# Shaping a minibinder for an Aquimarina protein

The target is a carboxypeptidase regulatory-like domain-containing protein from Aquimarina, possibly just one domain of it. Its site spans strands and loops, mixing hydrophobic side chains with acidic and polar ones.

Target sequence: MKKLVLILLVICTACNLDEQDTLDPVFCTDELRAGLEITVKDATVNDLFLTSGITVTIVDGDYTETLVNFDNTNLFVGAFERTGTYVITVRGDNYETFTSTVPIIVDKDICHVITESREIILQPN

The 68-residue starting minibinder: QTFRELEEKYKDDPGQLLLVAMMYLYRAKQRGSKEAEEKFKRGKRMLRSGKVDPEELEEFVEFVRENQ

Predicted complex (target, then binder):
């Protein structure tokens, strides 16, 4: 009886000791991580990325944001470090407006948002 | 692409202008600027909240203009 109880206590203590080694402080990077990374393409021309004259807007309830395109990339980026449930609208000169039918959920781990990447195809008018 | 070009593009959207400024603050922080590091930490808080303090945003924009 006493030896059996001691074995159970040792088992519980060993589990706790193992967990102590795995409970080191989490160190997060100080990077600024995008919640959304969007590319926009023409439906009719193979591999034609659209940037000029394109506006990508996201909505999460009362929150609205226009994504940024840096001229040296084909990406529209935003929702930096912001979780949310986003409806995406893409407008372009001479294109039909696209609006997402399934919202994109941006979630986070302990440190940063988990980036959601999407490719959106626009139909020429 | 320069900060001035991006500032002009996004000047009427404080959230986007903050993001642009933050990208340049990050670069300055990586180069060892303690002032940029301080501003970057404050800017991350604003990005996470979605609430942009106009006075802090102007402070960041001025810093980036002067420290490109």
């Amino acid at each position: 009886m006493k030896k059996l109880v001691l074995i159970l206590l040792v088992i519980c203590t060993a589990c706790n000791l193992d967990e102590q080694d795995t409970l080191d402080p989490v160190f997060c990077t100080d990077e600024l991580r995008a919640g959304l990374e969007i590319t926009v393409k023409d439906a009719t021309v193979n591999d034609l990325f659209l940037t000029s004259g394109i506006t990508v807007t996201i909505v999460d309830g009362d929150y609205t944001e226009t994504l940024v395109n840096f001229d040296n990339t084909n990406l529209f980026v935003g929702a930096f470090e912001r979780t949310g449930t986003y409806v995406i609208t893409v407008r372009g000169d001479n294109y039909e407006t696209f609006t997402s039918t399934v919202p994109i959920i941006v979630d986070k781990d302990i440190c940063h948002v988990i980036t959601e990447s999407r490719e959106i195809i626009l139909q020429p008018n | 692409q320069t900060f001035r070009e991006l500032e002009e593009k996004y000047k009427d959207d404080p959230g986007q202008l903050l993001l642009v400024a933050m990208m340049y603050l990050y670069r300055a922080k990586q180069r060892g600027s303690k002032e940029a590091e301080e501003k970057f930490k404050r800017g991350k808080r604003m990005l996470r909240s979605g609430k942009v303090d106009p006075e802090e945003l102007e402070e960041f924009v001025e810093f980036v203009r002067e420290n490109q």

All structures and binding changes here are computed predictions, not measurements. Each variant makes one or more swaps in the binder and is compared with the baseline, the best design so far.

## Helices 2 and 3

What does Q16R+K44I do? Binder Q16 touches target T66 and V68 and hydrogen-bonds to the T66 backbone, while binder K44 rests on target L32.

Result: a predicted loss. The variant has no reliable placement on the target, and neither swap can be blamed alone.

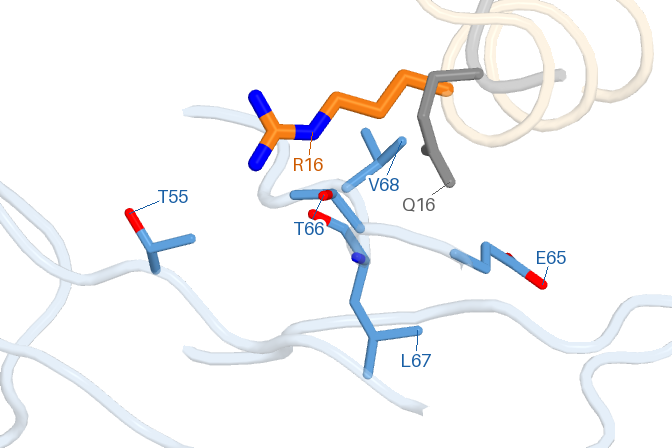
Q16R, overlaid on the earlier pose near target T66 and V68, with the old side chain gray, the new one orange and target residues blue. Here and below, any dashes link polar atoms that lie close in one sampled model; the text goes by what most predictions agree on, which may be fewer bonds.

How does L19K fare? Binder L19, in helix 2, lies against target V68 and F80.

Result: a poorer predicted binder, with an uncertain pose. In this setting, a charge may be hard to accommodate beside those hydrophobic residues.

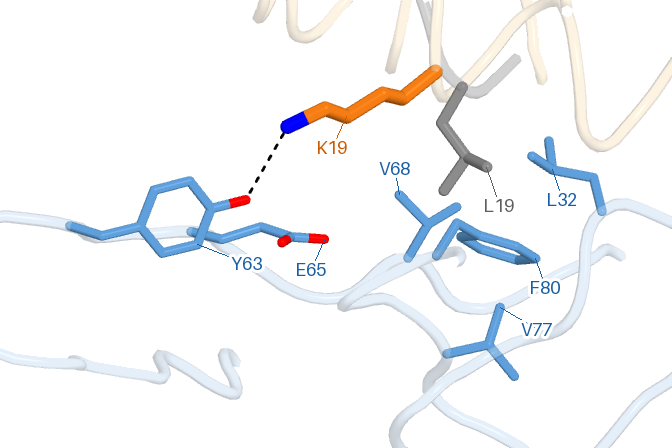
L19K near target L32, V68 and F80.

What about V20I+F40Y? Binder V20, in helix 2, has no consistent target contact, and F40, in helix 3, leans on target L32.

Result: a large predicted gain, and both swaps enter the baseline. The binder shifts, its I20 reaches target V68, and its Y40 hydrogen-bonds to the backbone of target D30 and L32. Isoleucine's extra carbon and tyrosine's hydroxyl could both contribute, but their effects are not separated.

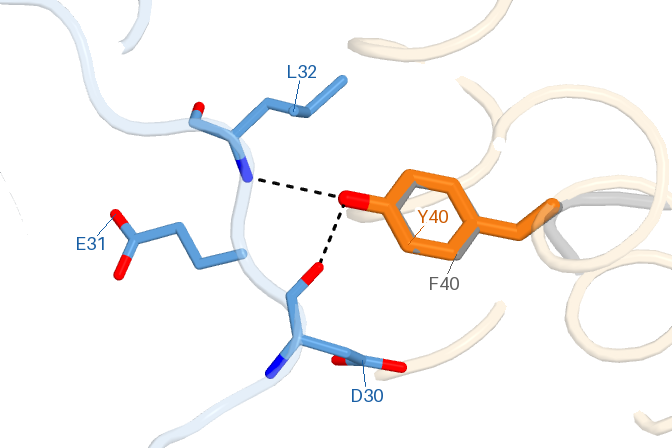
F40Y beside target D30, E31 and L32, with the old binder overlaid on the new pose.

## Around target F70 and the binder's N-terminus

What follows from L6Q+M23I? Binder L6, in helix 1, contacts target V68 and F70. Binder M23, in helix 2, spans target L32, F70 and F80.

Result: the pair is predicted to be harmless but brings no clear gain, so the baseline stays. In a shifted pose, both new residues touch only target F70. Binder Q1 rearranges its hydrogen bonds, which may offset the reduced packing.

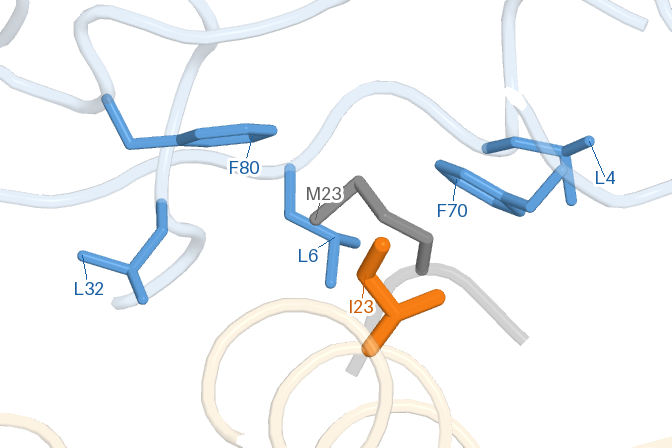
M23I near target L32, F70 and F80.

How does Q1H+L6W compare? Binder Q1 uses its backbone to hydrogen-bond with target N69 and D71, while binder L6 sits on target V68 and F70.

Result: a large predicted loss, with no dependable pose. Tryptophan may be too bulky here, although the histidine could also be responsible.

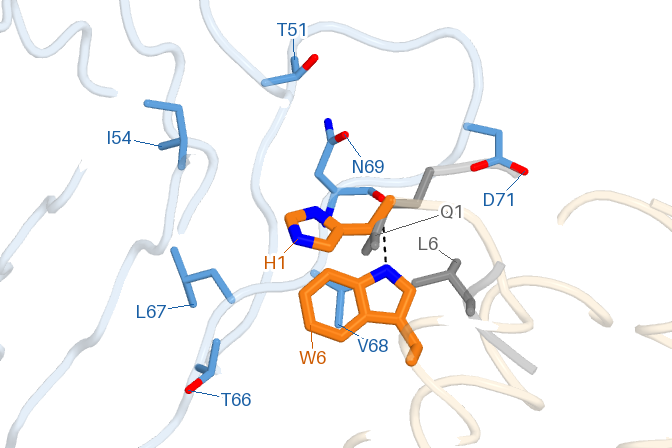
Q1H+L6W near target V68, N69 and D71.

What does M23L do? It puts a branched side chain in place of the flexible methionine touching target L32, F70 and F80.

Result: the swap is expected to hurt. Leucine keeps target F70 and F80 but loses L32. Shorter reach is at most a partial explanation, since L6Q+M23I gives up that contact without a net penalty.

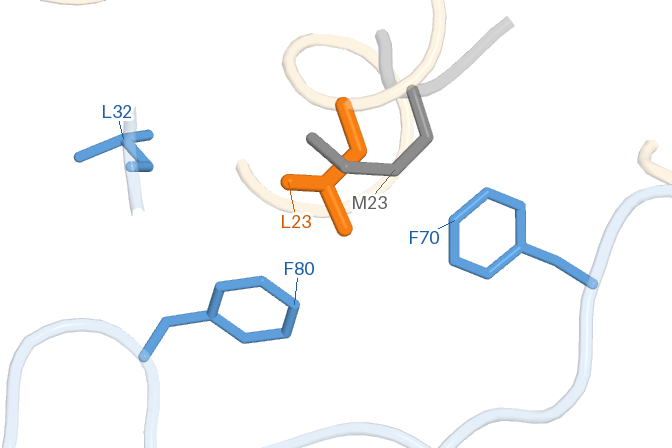
M23L among target L32, F70 and F80.

And R4Y+E5D? Neither of these helix 1 residues makes lasting contact with the target.

Result: the pair is predicted to diminish binding. The new residues also stay clear of the target, yet binder Q1 loses its backbone hydrogen bonds to target N69 and D71. The effect may be indirect, perhaps because aspartate favors a helix less than glutamate does.

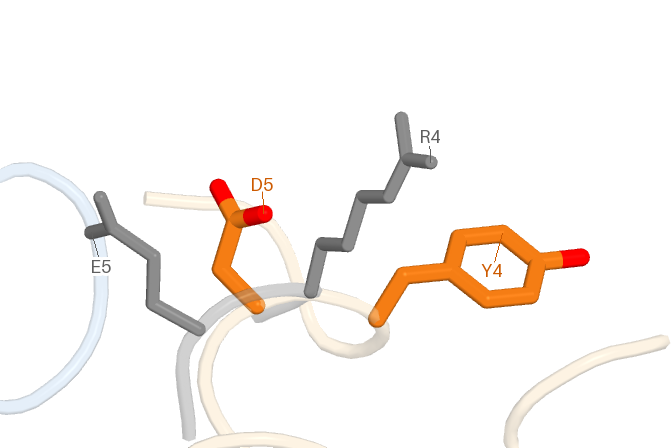
R4Y+E5D, with no target residue near enough to show.

## The target's D30 and N69 loops

What happens with K29H? Binder K29, in helix 2, forms a salt bridge with target D30.

Result: a predicted loss. Histidine only grazes D30. Being shorter and mostly uncharged at neutral pH, it is probably a weaker partner for the carboxylate.

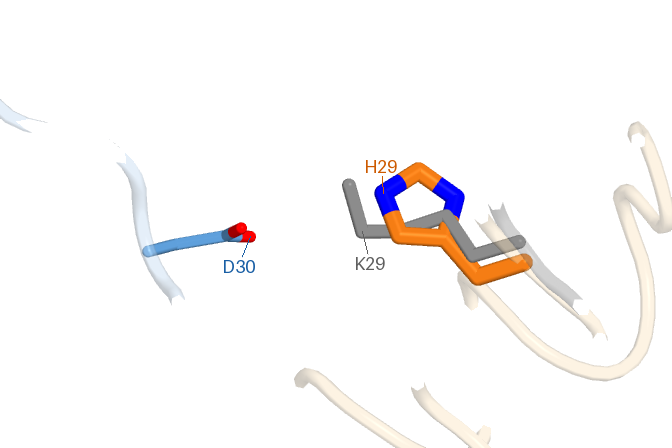
K29H beside target D30.

How about Y10L? In the current baseline, binder Y10 in helix 1 just brushes target V68.

Result: this variant is a poorer predicted binder. Leucine makes similarly faint contact, so local packing does not explain the loss. Elsewhere, binder Q1 changes hydrogen-bond partners and binder M23 leaves target L32.

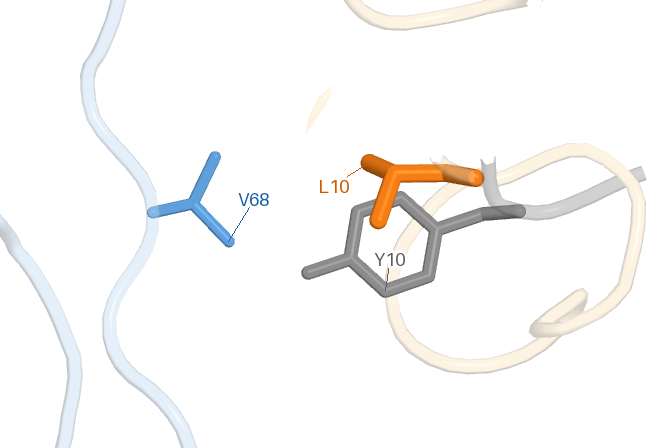
Y10L beside target V68.

What is the effect of Y26K? Binder Y26, in helix 2, rests against target E31.

Result: the swap is predicted to be very harmful. The pose moves, and lysine hardly reaches target D30 or E31. The ring's broad packing surface seems more useful here than a positive charge, even beside two acidic residues.

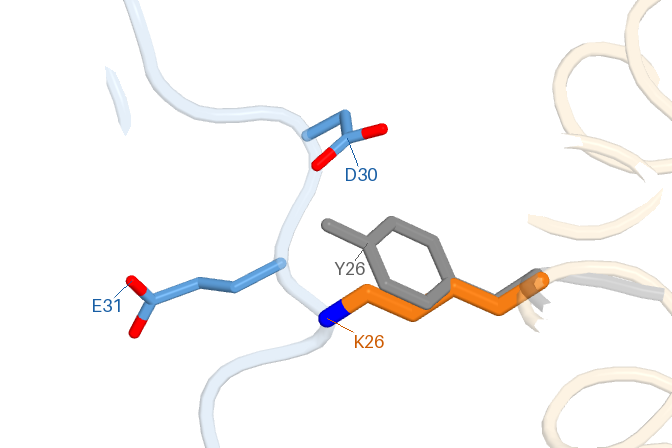
Y26K near target D30 and E31, with the old binder overlaid on the new pose.

What comes of Y24M? Binder Y24, also in helix 2, lies against target F70.

Result: a far poorer predicted binder, whose position on the target is unresolved. A flexible methionine may be unable to reproduce the fit between two aromatic rings.

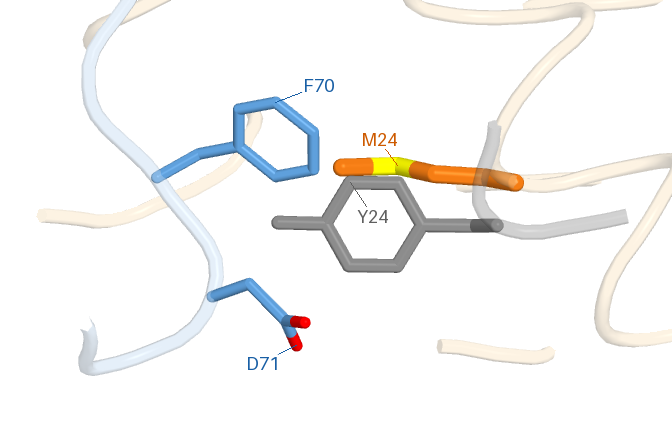
Y24M near target F70 and D71.

## Helix 4 and the wider binding face

What does R65I change? Binder R65, in helix 4, has no regular partner on the target.

Result: the swap is predicted to boost binding and joins the baseline. The binder shifts, and its I65 backbone hydrogen-bonds to target N72. Binder Y10 regains a hydrogen bond to the backbone of target N69, and binder Q1 rearranges against target D71. Since I65 makes its bond through the backbone, the benefit may come from the adjusted pose more than from side-chain packing.

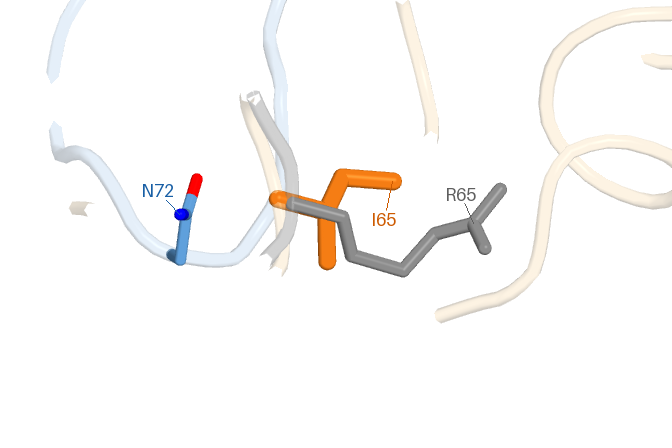
R65I beside target N72, with the old binder overlaid on the new pose.

How does I20T+Y40F fare? Binder I20 now touches target V68, F70 and V77, while binder Y40 hydrogen-bonds to the backbone of target D30 and L32.

Result: a large predicted loss, and no trustworthy pose emerges. Threonine brings a polar group to a hydrophobic patch, and phenylalanine lacks tyrosine's hydrogen-bonding hydroxyl. Either or both could account for the drop.

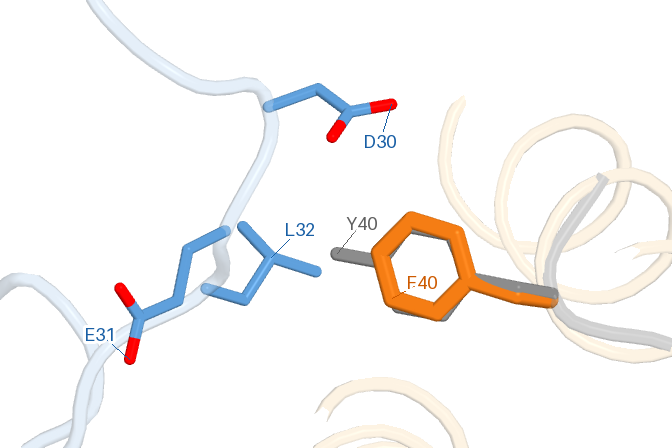
Y40F, overlaid on the earlier pose beside target D30, E31 and L32.

What about Y10N? Binder Y10 now lies across target T66 and V68 and hydrogen-bonds to the N69 backbone.

Result: the swap is expected to hurt badly. The binder moves, and its N10 finds no stable contact. Asparagine can form hydrogen bonds but is probably too short to make this one.

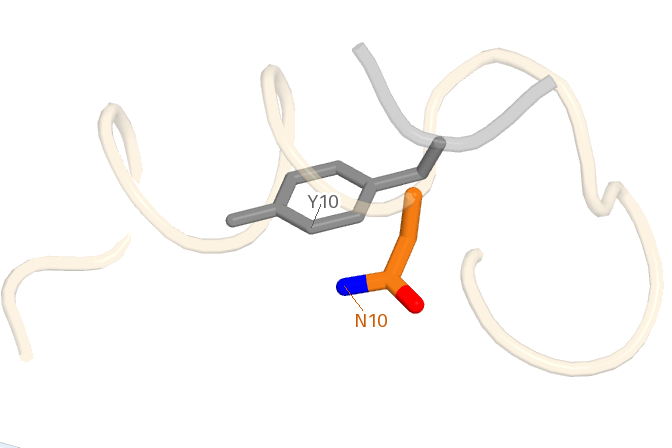
Y10N, with the old binder overlaid on the new pose and no target residue near enough to show.

## Around target L32, F80 and V68

What does L19K do on this baseline? Binder L19 now contacts only target F80.

Result: a predicted gain, and the swap is carried forward. Binder K19 touches target L32 and F80, probably using the hydrocarbon stretch of its long side chain, and forms no salt bridge with the target. The same swap is unfavorable in the starting design, which suggests that the intervening changes give lysine a more suitable setting.

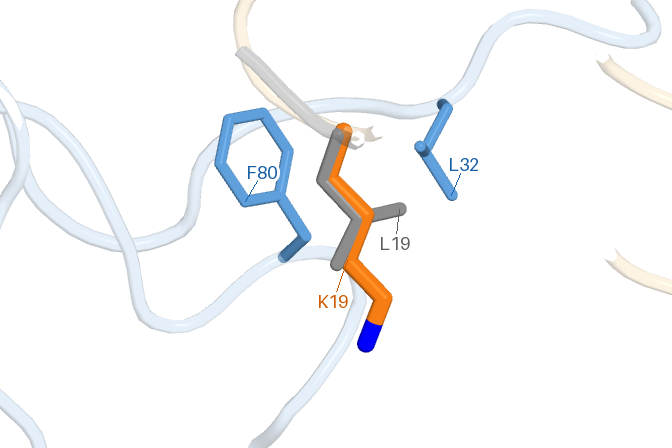
L19K beside target L32 and F80.

How does L47F compare? Binder L47, in helix 3, sits against target L32.

Result: the swap is predicted to diminish binding sharply. Phenylalanine still touches L32, so the contacts offer no explanation. The larger, rigid ring may fit the space poorly.

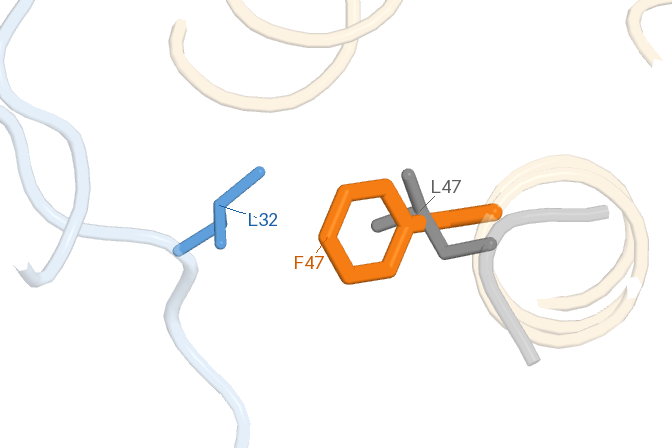
L47F beside target L32.

What happens with Y10F? Binder Y10 covers target T66 and V68 and hydrogen-bonds to the N69 backbone, and the swap removes only its hydroxyl.

Result: a large predicted loss. Phenylalanine keeps target V68 but loses T66 and the N69 bond. Together with Y10L and Y10N, this suggests that the position needs both tyrosine's reach and its hydroxyl, although Y10L is unfavorable even on a baseline lacking that bond.

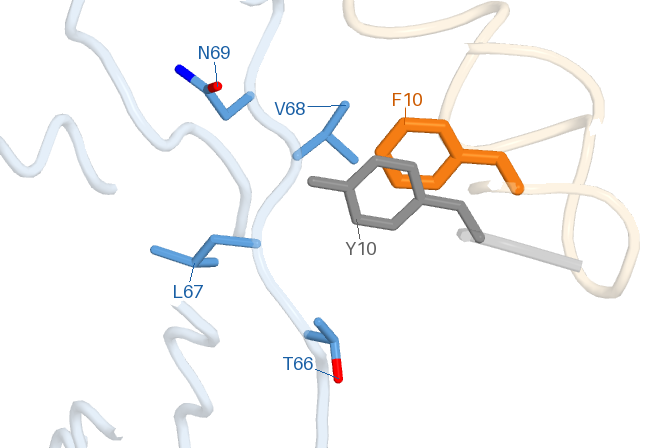
Y10F near target T66, V68 and N69.

## What this target wants from a binder

The best design carries L19K+V20I+F40Y+R65I and is a far better predicted binder than the start, with a confidently modelled interface.

Its sequence: QTFRELEEKYKDDPGQLLKIAMMYLYRAKQRGSKEAEEKYKRGKRMLRSGKVDPEELEEFVEFVIENQ

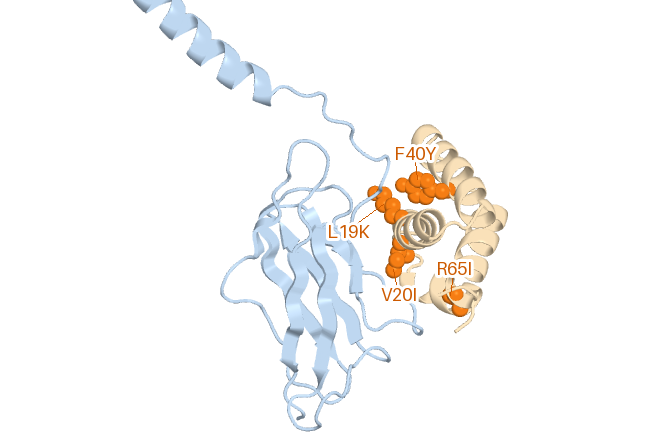
The whole final complex, with the target pale blue, the binder pale orange and side chains that differ from the start as orange spheres.

The predictions favor hydrophobic cover for target V68, F70, V77 and F80, supplied by binder I20, M23 and the aromatic Y24, with L6, V61 and V64 also surrounding target F70. They favor tyrosines at binder positions 10 and 40, where a hydroxyl can reach the backbone of a target loop. The evidence is more direct for Y10, since positions 20 and 40 only ever change together.

Along the target's D30 to L32 loop, the preferred binder residues are tyrosine at 26, lysine at 29 and leucine at 47. In the final model, binder K44 and R27 form salt bridges with target D30 and E37, respectively. Isoleucine is favored over arginine at binder position 65, while lysine at 19 is expected to help only in the later design.

The predictions argue against replacing binder Y10, removing the rings at 24 or 26, or enlarging L47 to phenylalanine. They also caution against adding positive charge just because an acidic residue is nearby, or assuming that residues outside the interface can change freely.